# Designing a minibinder against the bacterial addiction module toxin RelE

Target sequence: MRPERPLLWVASSKRDYREFPSRVQDGFGFELYLAQTGQHPPSAKPLRGFGSGTLELVEDFDGDTYRTVYTVRFGEAIYVLHAFKKKSKRGIKTPQSDIDLIRRRLRDAEQDHAQRFKKESKR

Starting binder: MRKKLKKIIERYYERLMNGADPEEVLKEAIEEIALYAEEDEDARIIYDFLKMVYERGEGLENAPIPFKGIIKWLS

Predicted structure:
């Protein structure tokens, strides 16, 4: 089955993702495909503080932890907001600087969605 | 059937990690999964995904060959 929704990358998120080890990109690739087809990726969980439509994928590789955050909130597309490696250690929480970046990029995605899929801009 | 599919994909993943050619590994994985795709929904999902990856060529938009993600999904 072909993916139903395009995968759109906000700001430098694709460049950052492409810097991950190939095996990390491999791990996330199938999970992103599942998300594009409306299925729940195995590692996906809602990102705390962002509602149920913004999710985080997690991949551990060679002692490091990698994360990719995406949102399905905007129906017609999946927006990848941020791809990053946990710098200091495996805490329970995403660092505040990454949270701030994700929040900014969620606003950017909202603006891009409104412009790209104009049918939803009535107000 | 998930355990069987997992063992199949793990074998191809191990070959890839040991330096086998990614395109050959992908092609062989597709052919083996195809044997189950008409009768098993998990196999069909894996088959359709791998075929899409193969038909787009080796330069994947998001990932080279996502065997690790498939293994995680089957676990």
């Amino acid at each position: 089955m072909r993916p139903e929704r395009p995968l759109l990358w906000v700001a430098s998120s694709k460049r950052d993702y492409r810097e991950f080890p190939s095996r990390v990109q491999d791990g996330f690739g199938f999970e992103l495909y599942l998300a594009q087809t409306g299925q729940h990726p195995p590692s996906a969980k809602p990102l705390r503080g962002f509602g149920s439509g913004t999710l985080e994928l997690v991949e551990d590789f060679d002692g490091d932890t990698y994360r990719t955050v995406y949102t399905v909130r905007f129906g017609e597309a999946i927006y990848v907001l941020h791809a990053f490696k946990k710098k200091s250690k495996r805490g329970i929480k995403t660092p505040q600087s990454d949270i701030d970046l994700i929040r900014r990029r969620l606003r950017d995605a909202e603006q891009d969605h409104a412009q790209r899929f104009k049918k939803e801009s009535k107000r | 059937m998930r355990k069987k599919l997992k063992k199949i994909i793990e074998r191809y993943y191990e070959r890839l990690m040991n330096g086998a050619d990614p395109e050959e590994v992908l092609k062989e994985a597709i052919e083996e999964i195809a044997l189950y795709a008409e009768e098993d929904e998990d196999a069909r999902i894996i088959y359709d995904f791998l075929k899409m990856v193969y038909e787009r060529g080796e330069g994947l938009e998001n990932a080279p060959i996502p065997f690790k993600g498939i293994i995680k999904w089957l676990s």

All structures and outcomes here are computed predictions, and none has been confirmed by experiment.

## The binder's loop and nearby helices

Q: Binder G59 sits in a loop, with no lasting target contact. What does the swap G59→H do?

A: The candidate ranks about level with the start, which remains the baseline. It has no reliably predicted pose, so contacts cannot explain the result.

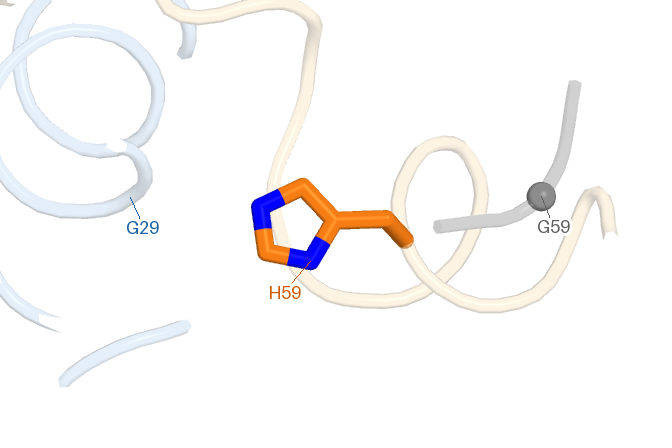
G59→H overlaid on the earlier pose near target G29, with the old residue gray, the new one orange and the target blue. Each close-up shows one of several predicted models, with close polar atoms joined by dashes; the text counts only contacts that most of the models share.

Q: Binder M17 in helix 1 grazes target R23, and binder P66 in helix 4 rests against target D26. How do M17→E and P66→H fare together?

A: They rank better and become the baseline. E17 makes no steady contact, while H66 stays against D26. The pose shifts: binder N62 gains hydrogen bonds to target S22 and D26, binder I45 reaches target Q39, and binder K72 loses its salt bridge to target E59. The new fit may explain the gain, but neither swap can be credited alone.

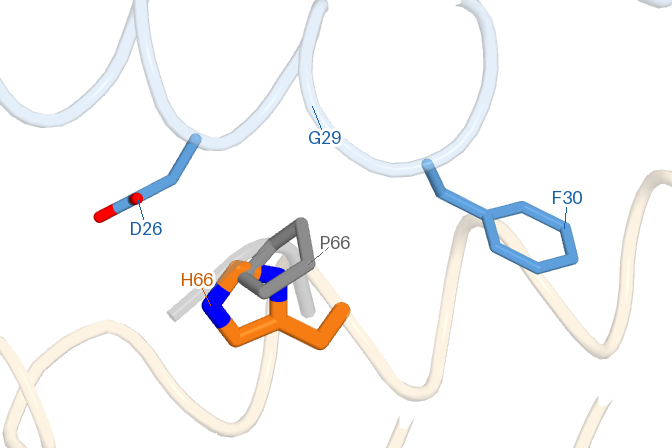
P66→H beside target D26, G29 and F30.

Q: Binder I45 in helix 3 lies against target Y33 and Q39, and binder K72 in helix 4 touches target P42. What follows from I45→L with K72→M?

A: The pair ranks far worse and is dropped. No dependable pose emerges, leaving the cause and each swap's share unclear.

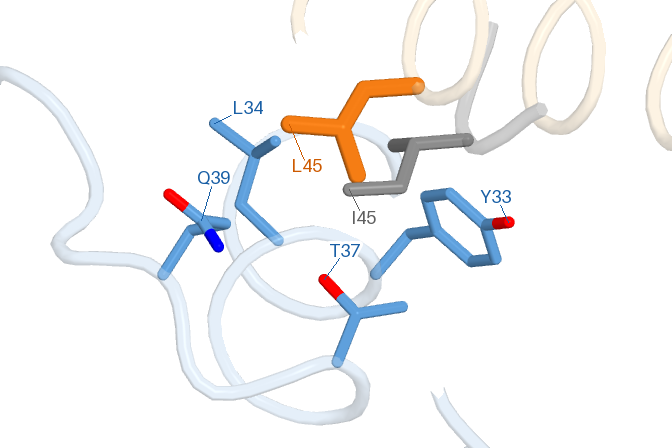
I45→L among target Y33, L34, T37 and Q39.

Q: Binder G59 now brushes target D26. What does G59→H do on this baseline?

A: It ranks far better and is kept. H59 settles against target S22, offering a surface that glycine lacks. The earlier shift probably brought the loop within reach, which shows how a swap's value can depend on its background.

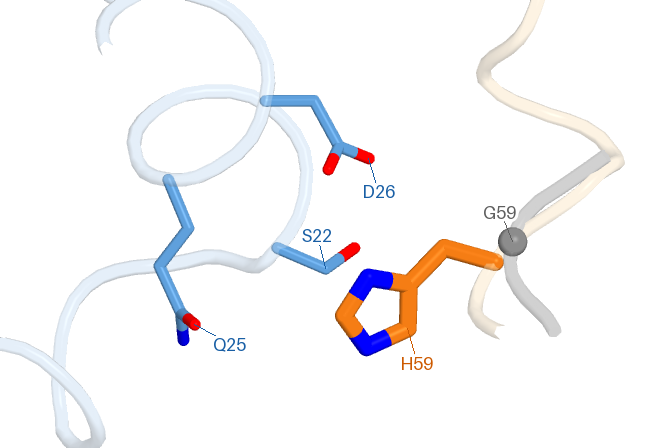
G59→H near target S22, Q25 and D26.

## Around target F30, L34 and Q39

Q: Binder I45 contacts target Y33 and Q39, while binder W73 in helix 4 covers target F30, L34 and P42. What happens with I45→R and W73→K?

A: This candidate ranks far worse, so the baseline stands. Its pose is uncertain, but placing charges against a largely nonpolar surface is a plausible cost.

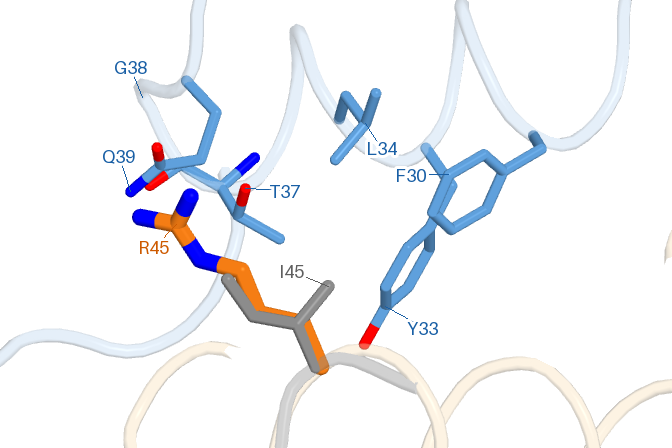
I45→R overlaid on the earlier pose, near target F30, Y33, L34 and Q39.

Q: Binder I65 in helix 4 leans on target R23 and D26. How does I65→W fare alongside W73→N, which replaces the ring over target F30, L34 and P42?

A: Far worse, and both are discarded. No pose can be trusted here. Tryptophan might crowd position 65, and asparagine may be too small and polar for position 73.

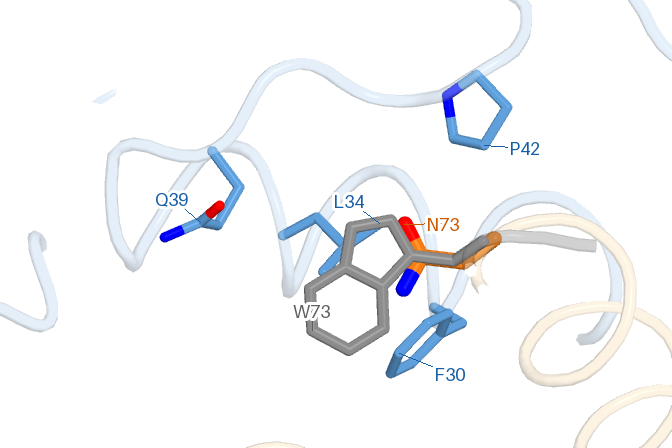
W73→N facing target F30, L34, Q39 and P42.

Q: Binder loop residue E58 just reaches target R18, and binder W73 still covers its patch. What about E58→D with W73→T?

A: The result ranks far worse and is set aside. D58 has no steady contact, and binder K72 trades target P42 for a salt bridge to target E31. T73 still touches target F30, L34 and P42, though it probably buries much less of them. Keeping the same partners need not mean keeping the same fit.

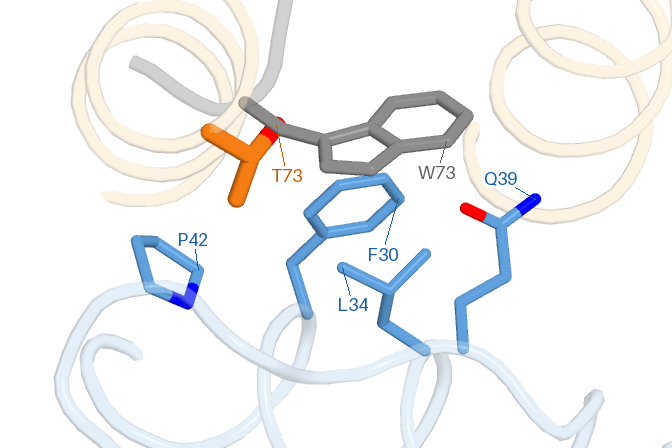
W73→T with target F30, L34, Q39 and P42.

Q: With binder I45 against target Y33 and Q39, and binder E58 skimming target R18, what do I45→L and E58→K do?

A: Together they rank far worse, and neither is kept. L45 retains Q39 but exchanges Y33 for target L34, while K58 finds no stable partner. Leucine's different branching may fit poorly, or lysine may be unwelcome near the positive R18. Both candidates carrying leucine fare badly, but neither isolates it.

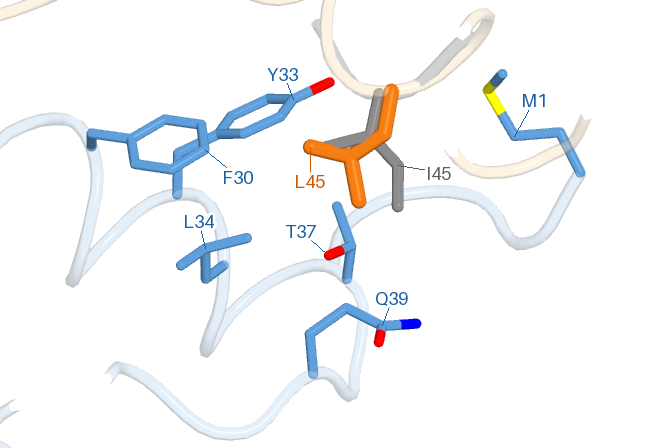
I45→L near target F30, Y33, L34 and Q39.

## Around target G27 and F30

Q: Binder G69 in helix 4 lightly touches target F30. What comes of G69→K?

A: A better rank makes this the baseline. K69 lies along target G27 and F30, hydrogen bonds to the G27 backbone, and forms salt bridges with target E31 and E59. Lysine seems suited to the site, with a hydrocarbon stem for the ring and a positive tip for the acids.

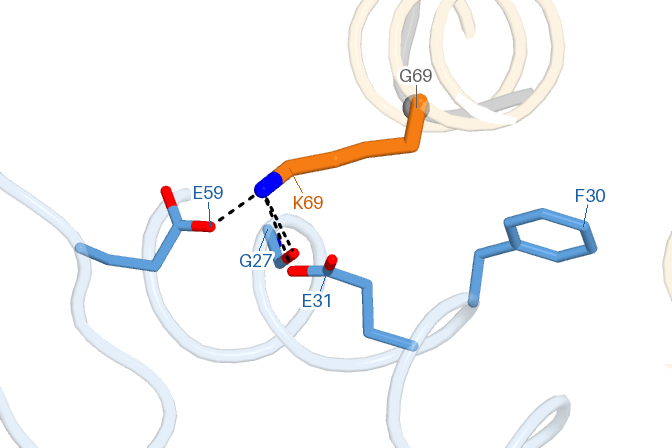
G69→K among target G27, F30, E31 and E59.

Q: Binder K69 now spans target G27, F30, E31 and E59. How does K69→S compare?

A: Serine ranks worse, so lysine stays. Only the F30 contact survives, supporting the idea that reach and charge matter here.

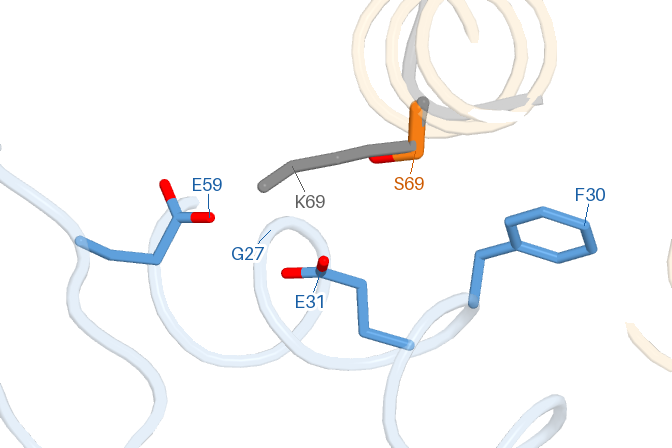
K69→S beside target G27, F30, E31 and E59.

## Along binder helices 3 and 4 and their loop

Q: Binder R44 in helix 3 makes glancing contact with target M1. What is the effect of R44→K?

A: The rank hardly moves, and the baseline is unchanged. K44 has no persistent contact. Preserving the charge at a peripheral position presumably disturbs little.

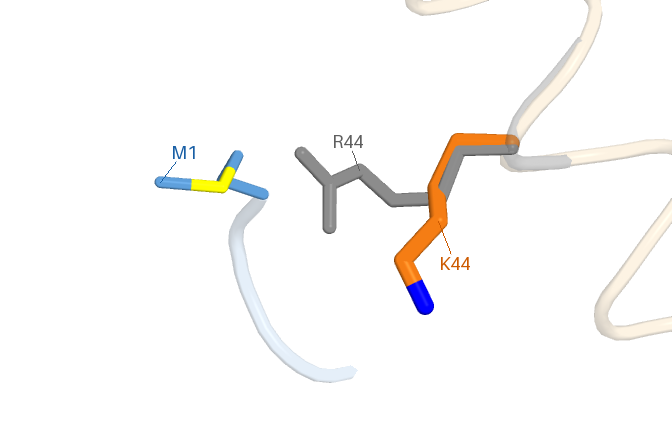
R44→K near target M1.

Q: Binder I65 sits against target R23 and D26. Where does I65→A rank?

A: It ranks worse, and isoleucine remains. A65 reaches only D26, and binder H59 loses a hydrogen bond it makes to D26 in the baseline. The larger side chain probably adds packing and helps position the loop.

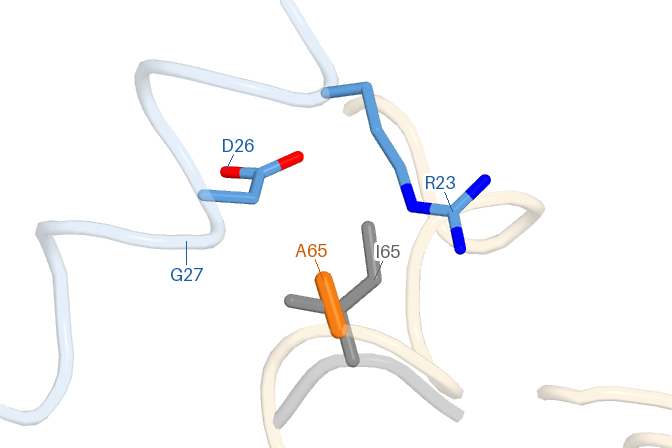
I65→A with target R23, D26 and G27.

Q: Binder H59 touches target S22 and hydrogen bonds to target D26, while binder W73 covers target F30, L34 and P42. What do H59→N and W73→Y yield?

A: They rank about the same and are not carried forward. N59 only grazes S22 and D26, whereas Y73 keeps tryptophan's partners and adds target Q39. Another aromatic ring appears acceptable, although opposing effects of the swaps could cancel.

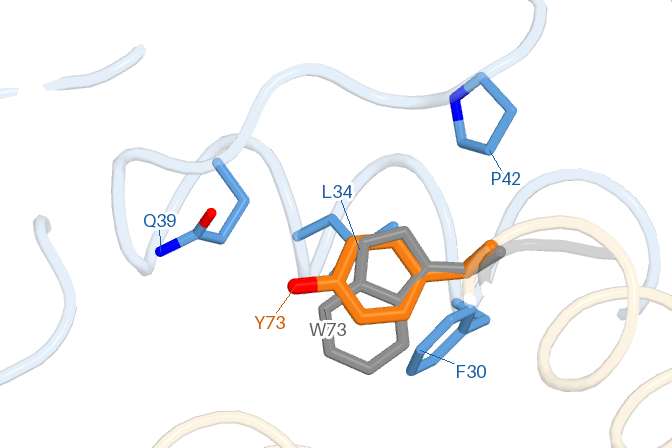
W73→Y facing target F30, L34, Q39 and P42.

Q: In helix 3, binder E41 brushes target M1 and Q39, and binder F49 nestles against target G29, F30 and Y33. How do E41→P and F49→N perform?

A: The candidate ranks far worse and is rejected. P41 has no steady contact, and N49 retains only F30. Hydrogen bonds form from binder D48 to target Y33 and binder H66 to target D26, but those from binder H59 and K69 disappear. Lost aromatic packing is a likely cause, though proline may also disturb the helix.

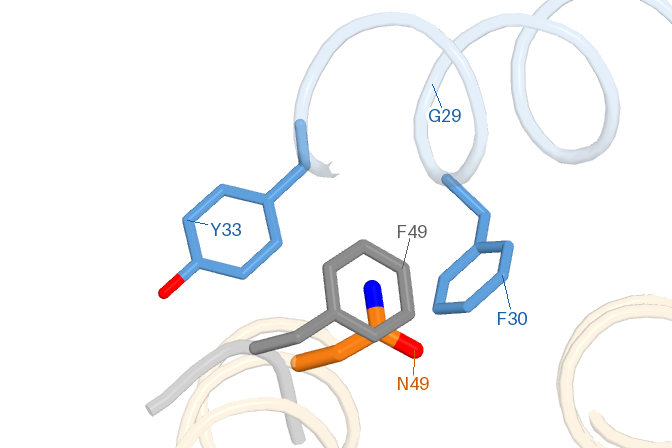
F49→N beside target G29, F30 and Y33.

Q: Binder E41 still skims target M1 and Q39. What does E41→Y do alone?

A: It roughly ties with the baseline, which keeps E41. Y41 hydrogen bonds to the backbone of target T37, but a bond at the rim may merely replace one to water.

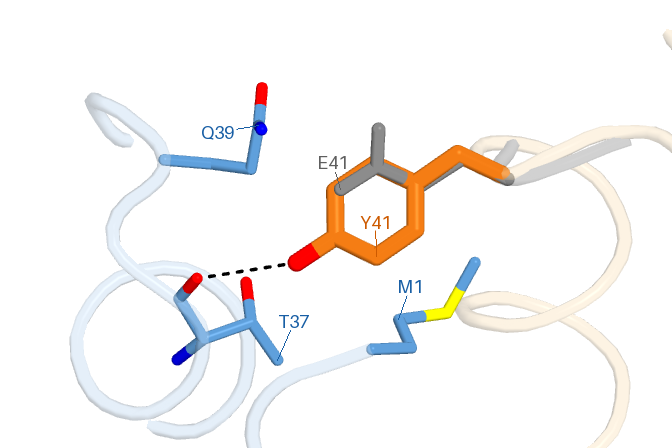
E41→Y near target M1, T37 and Q39.

Q: Binder H66 rests on target D26, and binder W73 on target F30, L34 and P42. What results from H66→Y with W73→K?

A: These swaps rank far worse and are left behind. Y66 stays against D26 and adds a hydrogen bond to it. K73 keeps L34 and hydrogen bonds to target Q39, but leaves F30 and P42. Binder I45, F49 and I65 also lose target Y33, G29 and D26, respectively. The new bonds apparently cannot repay the lost packing, although neither swap is isolated.

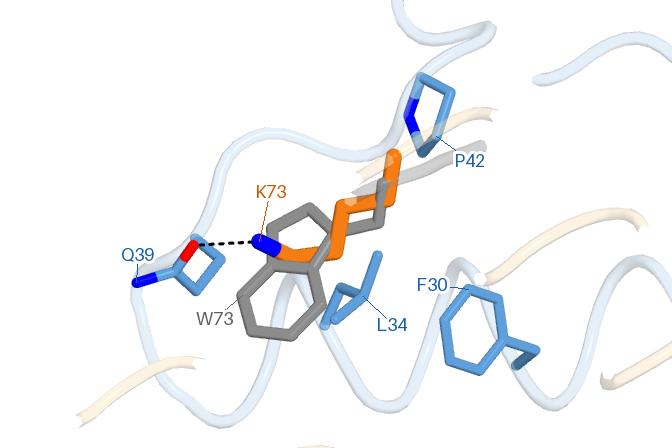
W73→K with target F30, L34, Q39 and P42.

## The whole interface

The best design carries M17→E, G59→H, P66→H and G69→K. It ranks far better than the start, and its interface is predicted with confidence.

Final binder: MRKKLKKIIERYYERLENGADPEEVLKEAIEEIALYAEEDEDARIIYDFLKMVYERGEHLENAPIHFKKIIKWLS

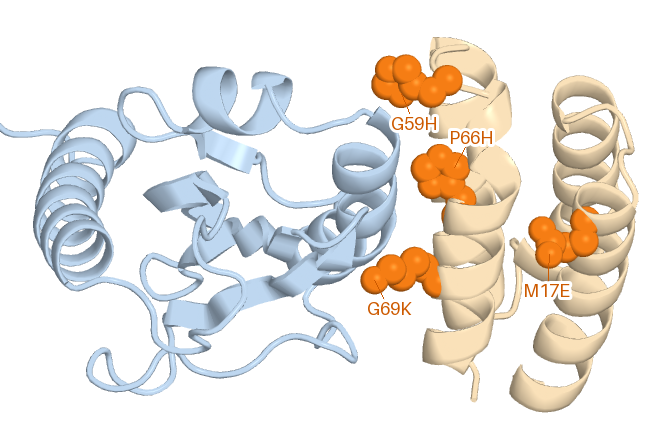
The final complex, with the target pale blue, the binder pale orange and side chains that differ from the start as orange spheres.

The predictions favor nonpolar cover from binder I45, F49, I70 and W73 across target F30, Y33, L34 and P42, with tyrosine a possible alternative at 73. Around target S22, R23 and D26, they favor hydrogen bonding from binder H59 and N62, backed by packing from I65 and H66. At binder position 69, they prefer a long, positive side chain that reaches target E31 and E59.

They argue against shortening binder I65 or K69. On the evidence of paired swaps only, they also discourage leucine or arginine at 45, asparagine at 49, and small polar or charged residues at 73.